Scientist: The target is a DUF1076 domain-containing protein from Enterobacteriaceae: MADSVENQLNGGNSFLDVFSTYMGQVISEFMHSNDNRIELLQRRLHSCSFLVNIEEMSYIDEALQCPITLAIPQRGVFLRNAEGSRVCSLYDEMALSRIINDGMHHPLSREPITLSMLVAREQCEFDCSIGHFTVRSDCYSV

The starting nanobody is: QVQLVESGGGLVQAGGSLRLSCAASGSISSYAIIGWYRQAPGKQRELVAAIIAGDYLLYADSVKGRFTLSRDNAKNTVYLQMNSLKPEDTAVYYCNVKSDRRYWGQGTQVTVSS

Colleague: All structures and effects on binding here are computed, not measured.

Scientist: Numbering each chain sequentially, what does A32V/N96L do? The binder's Ala32, in CDR1, rests on target Leu108, and its Asn96, in CDR3, on target Leu70.

Colleague: Predicted binding is reduced. Leu96 keeps its partner, but Val32 only grazes target Pro107, and binder Tyr31 and Arg102 lose their original hydrogen bonds. Either substitution may unsettle the loops.

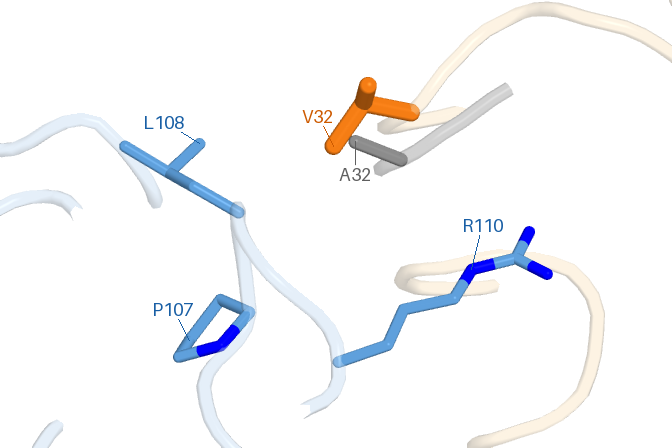
A32V is shown near target Pro107, Leu108 and Arg110, with the old side chain gray, the new orange and the target's residues blue. Dashes in these pictures mark polar contacts in a single prediction; the description keeps to bonds found in a majority of the models.

Scientist: And Y31K/R102V? Tyr31's backbone hydrogen-bonds to target Arg110. Arg102, in CDR3, lies against target Pro67 and Leu70, bonding to the proline's backbone.

Colleague: This mutant is far less likely to bind, by the model. Lys31 touches Arg110 without the bond, Val102 has no lasting contact, and packing against target Leu108 is lost. Valine is probably too short, though either change could matter.

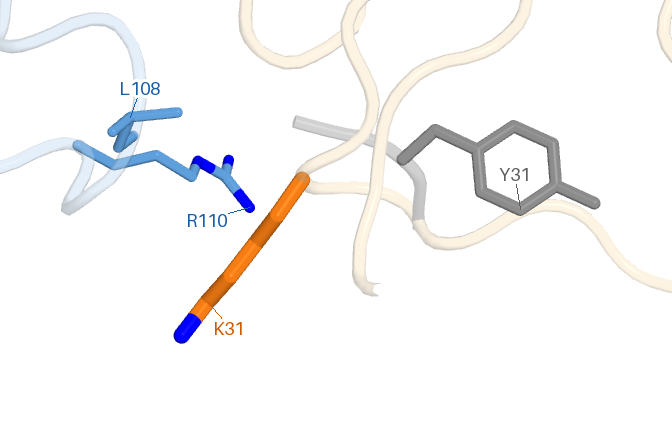
Y31K is shown with target Leu108 and Arg110.

Scientist: What about I52D/R102Y, replacing that arginine and CDR2's Ile52, which contacts target Pro107?

Colleague: It is predicted to weaken binding greatly. No reliable pose emerges, so I can only suggest that aspartate's charge suits a nonpolar contact poorly, compounding the arginine's loss.

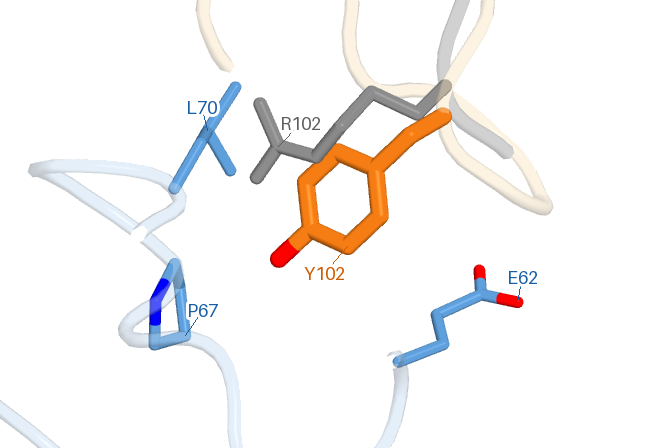
R102Y is shown with target Glu62, Pro67 and Leu70.

Scientist: How does L58I/Y59H fare? Both CDR2 residues meet target Arg98, Leu58 by packing and Tyr59 through a backbone hydrogen bond.

Colleague: Predicted binding is essentially unchanged. Both interactions survive, presumably because isoleucine resembles leucine and a backbone bond needs no particular side chain.

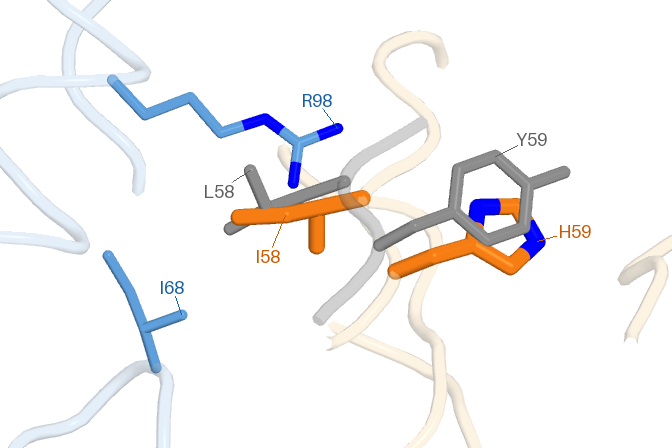
L58I/Y59H is shown with target Ile68 and Arg98.

Scientist: S30N/Y59W changes that tyrosine again, plus CDR1's Ser30, which brushes target Arg110. What happens?

Colleague: The model finds it about as likely to bind. Trp59 keeps the backbone bond. Asn30's backbone bonds to Arg110 while binder Ala53 loses contact there, perhaps an even trade.

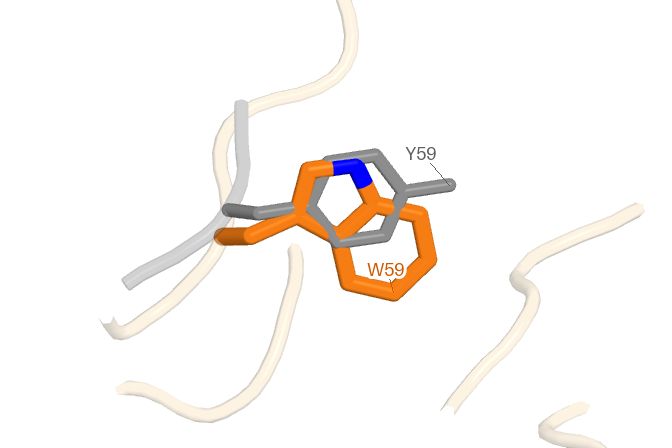
Y59W is shown with no target residue close enough to draw.

Scientist: And S29P/Y31N/Y59W/R102I? Ser29, in CDR1, skims target Arg110; the others hydrogen-bond to target Arg110, Arg98 and Pro67, respectively.

Colleague: Predicted binding is sharply reduced. Trp59 retains its bond, but Asn31 and Ile102 keep only faint contacts, and Pro29 has no steady one. Since Trp59 was tolerated earlier, the other substitutions are likelier causes.

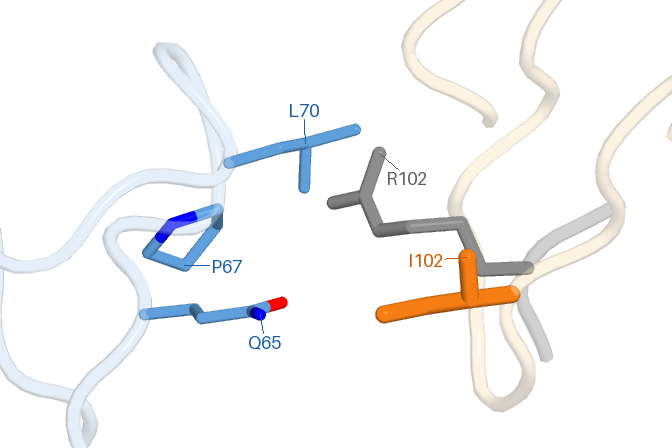
R102I is shown with target Gln65, Pro67 and Leu70.

Scientist: What of Y31R/R102H, at the positions bonded to target Arg110 and Pro67?

Colleague: It is less likely to bind, by the model. Both bonds go, although His102 still contacts target Leu70. Arg31 also puts a positive charge beside Arg110, which may repel it.

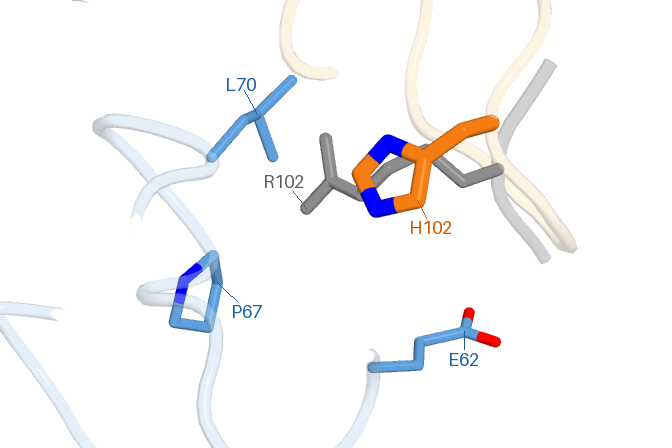
R102H is shown with target Glu62, Pro67 and Leu70.

Scientist: N96Y/R102Y replaces two CDR3 residues touching target Leu70. What follows?

Colleague: Predicted binding is greatly reduced, and the nanobody cannot be placed confidently. Two rings might crowd Leu70, but there are no contacts to confirm that.

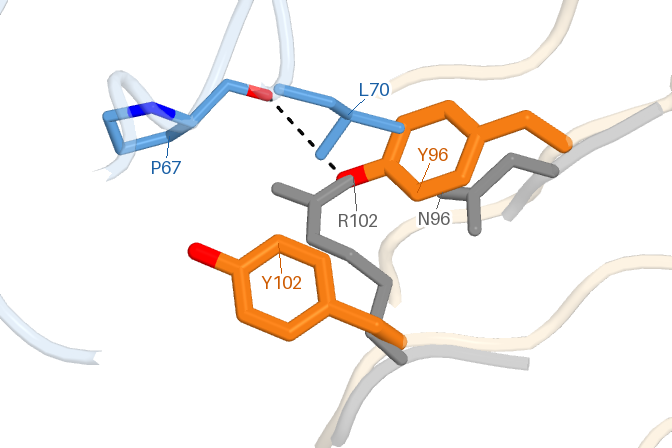
N96Y/R102Y is shown with target Pro67 and Leu70.

Scientist: And A32I/I52V, where Ala32 meets target Leu108 and Ile52 meets target Pro107?

Colleague: This is predicted to strengthen binding, and replaces the starting design as the running best. Both contacts persist, and Ile32 also reaches target Arg110. That extra packing may help, though neither substitution is tested alone.

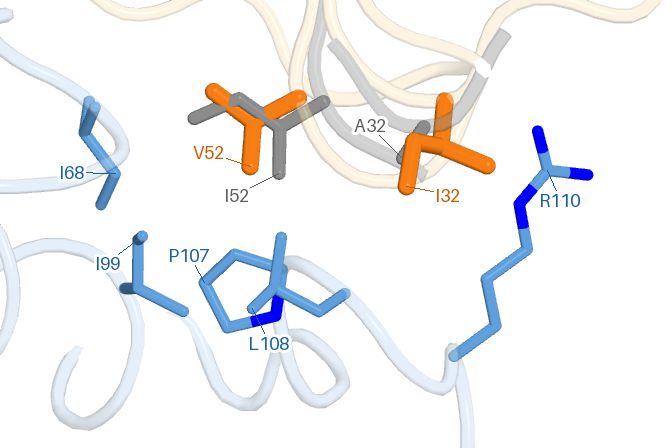
A32I/I52V is shown with target Pro107, Leu108 and Arg110.

Scientist: On that background, what does L58T/Y59A do to the pair contacting target Arg98?

Colleague: The mutant is much less likely to bind, by the model, and has no dependable pose. Both side chains shrink, possibly removing packing or loop support that the earlier replacements preserved.

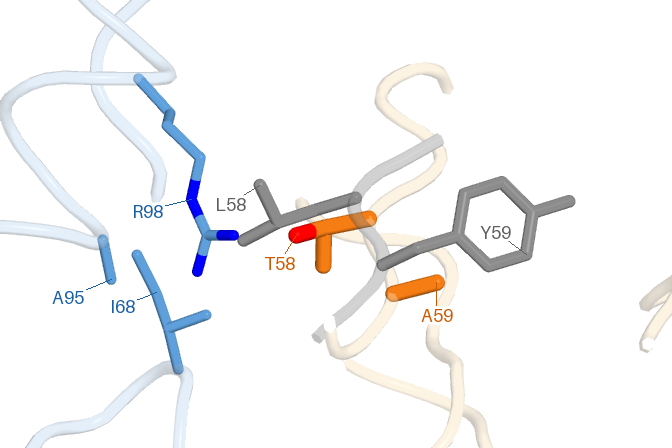
L58T/Y59A is shown with target Ile68, Ala95 and Arg98.

Scientist: What about I33L/R102I? CDR1's Ile33 now lightly touches target Pro67, Pro107 and Leu108, while Arg102 still bonds to Pro67 and contacts target Leu70.

Colleague: Predicted binding is again much reduced. The pose is uncertain, but isoleucine's side chain cannot donate arginine's hydrogen bond, which may contribute.

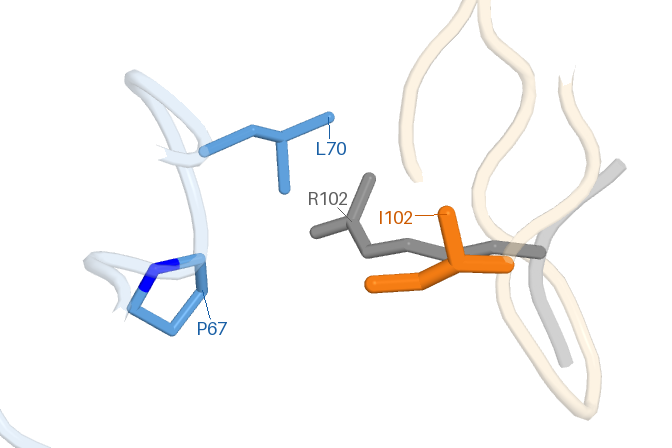
R102I, laid onto the earlier design's pose, is shown with target Pro67 and Leu70.

Scientist: And I33L/R102Q, starting from those same contacts?

Colleague: It is predicted to weaken binding severely. Leu33 only grazes target Pro67 and Ile68, and Gln102 scarcely reaches target Leu70. Polarity alone may not replace arginine's length and charge, although both mutants also share I33L.

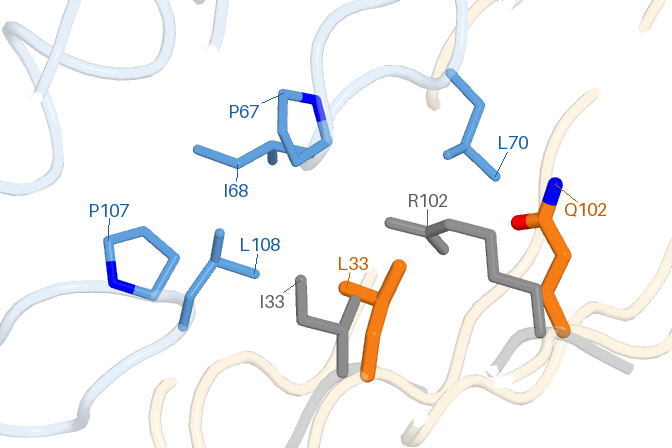
I33L/R102Q is shown with target Pro67, Ile68 and Leu70.

Scientist: How about L58F/K98R? Leu58 leans on target Arg98, and the binder's Lys98, in CDR3, just brushes target Leu108.

Colleague: Predicted binding is improved, and both substitutions join the running best. Phe58 spans target Ile68, Ala95, Arg98 and Ile99, while binder Arg98 settles against Leu108. The broader packing apparently outweighs binder Arg102 losing its hydrogen bond.

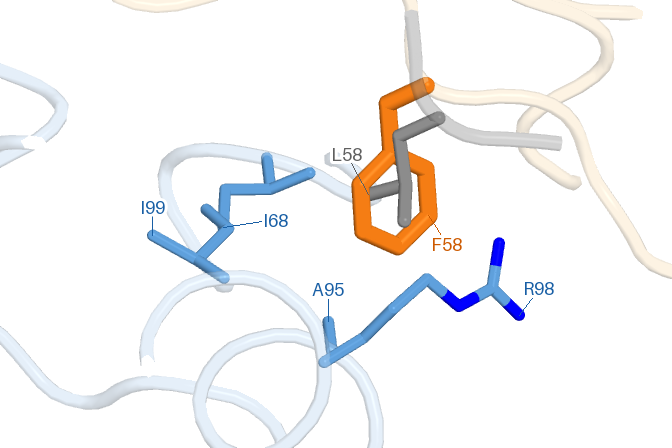
L58F is shown with target Ile68, Ala95, Arg98 and Ile99.

Scientist: And I33G/A53S? Ile33 now sits against target Pro67, and CDR2's Ala53 skims target His105, His106, Pro107 and Arg110.

Colleague: By the model, this mutant is far less likely to bind. It has no trustworthy pose; glycine may remove useful hydrophobic contact and loosen CDR1, though serine could contribute.

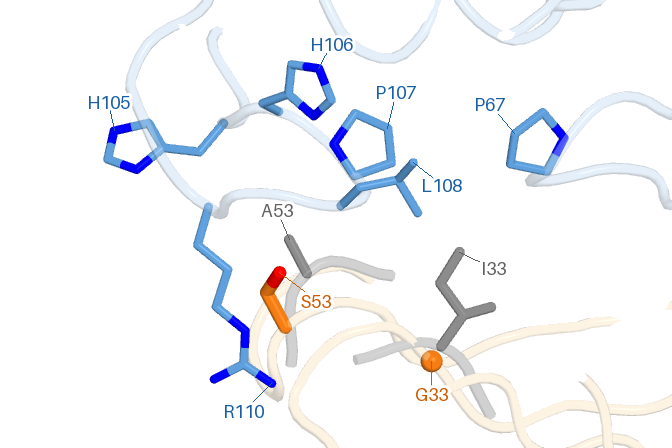
I33G/A53S, laid onto the earlier design's pose, is shown with target Pro67, His105, Pro107 and Arg110.

Scientist: What does I32S/V52F/G54N/L57I do? Ile32 contacts target Leu108, and Val52 target Pro107. In CDR2, Gly54 grazes target Arg110 and Leu57 has no stable partner.

Colleague: It is more likely to bind, by the model, and becomes the running best. Phe52 reaches target Ile68, Ile99, His105, His106 and Pro107, and Asn54 hydrogen-bonds to His105. Ser32 keeps Leu108, Ile57 stays unengaged, and binder Tyr31 loses its bond. The ring and the new bond plausibly drive the gain, but their effects cannot be separated.

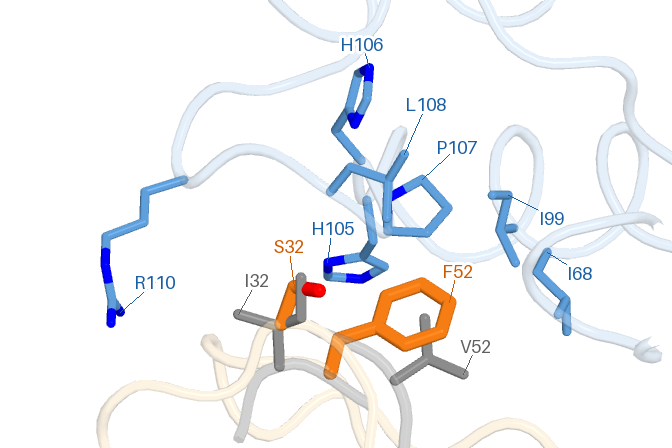
I32S/V52F is shown with target Ile68, Ile99, His105, Pro107 and Leu108.

Scientist: And N54S/F58W? Asn54 bonds to target His105, and Phe58 covers target Ile68, Ala95, Arg98 and Ile99.

Colleague: Predicted binding is strongly reduced. Ser54 loses the bond, while Trp58 keeps the same partners. Binder Phe52 and Tyr56 also shed some packing, so the missing bond, the bulkier ring or both may shift CDR2.

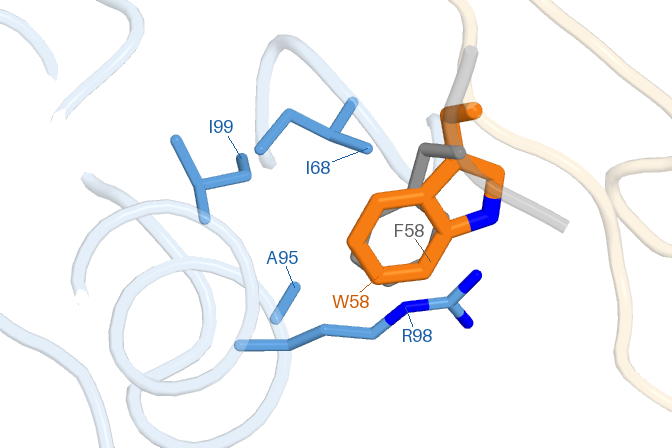
F58W is shown with target Ile68, Ala95, Arg98 and Ile99.

Scientist: Which design is best overall?

Colleague: The one carrying A32S/I52F/G54N/L57I/L58F/K98R, whose predicted binding is greatly improved over the start: QVQLVESGGGLVQAGGSLRLSCAASGSISSYSIIGWYRQAPGKQRELVAAIFANDYIFYADSVKGRFTLSRDNAKNTVYLQMNSLKPEDTAVYYCNVRSDRRYWGQGTQVTVSS

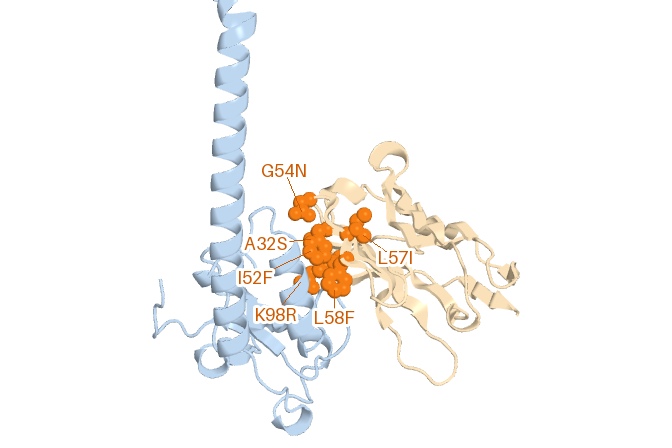
The final complex is shown with the target pale blue, the binder pale orange and the changed side chains as orange spheres.

Scientist: So what does this target want from a binder?

Colleague: The predictions favor phenylalanines at binder positions 52 and 58, covering the hydrophobic patch around target Ile68 and Ile99. Polar links surround them: binder Asn54 to target His105, Tyr56 to target Asp102, Tyr37 to target Ile68's backbone, and Asp61 in a salt bridge with target Arg98. Binder Ser32, Ile33 and Arg98 meet target Leu108, while binder Tyr37, Asn96, Arg102 and Trp104 gather around target Leu70. Binder position 59 bonds through its backbone and tolerates other rings.

They also favor keeping the binder's long Arg102 and branched Ile33, since every mutant replacing either fares worse, though always alongside other changes. With the same caution, they argue against aspartate at binder position 52, a positive charge at 31, larger residues at 96, shrinking 58 and 59 together, and pairing Ser54 with Trp58.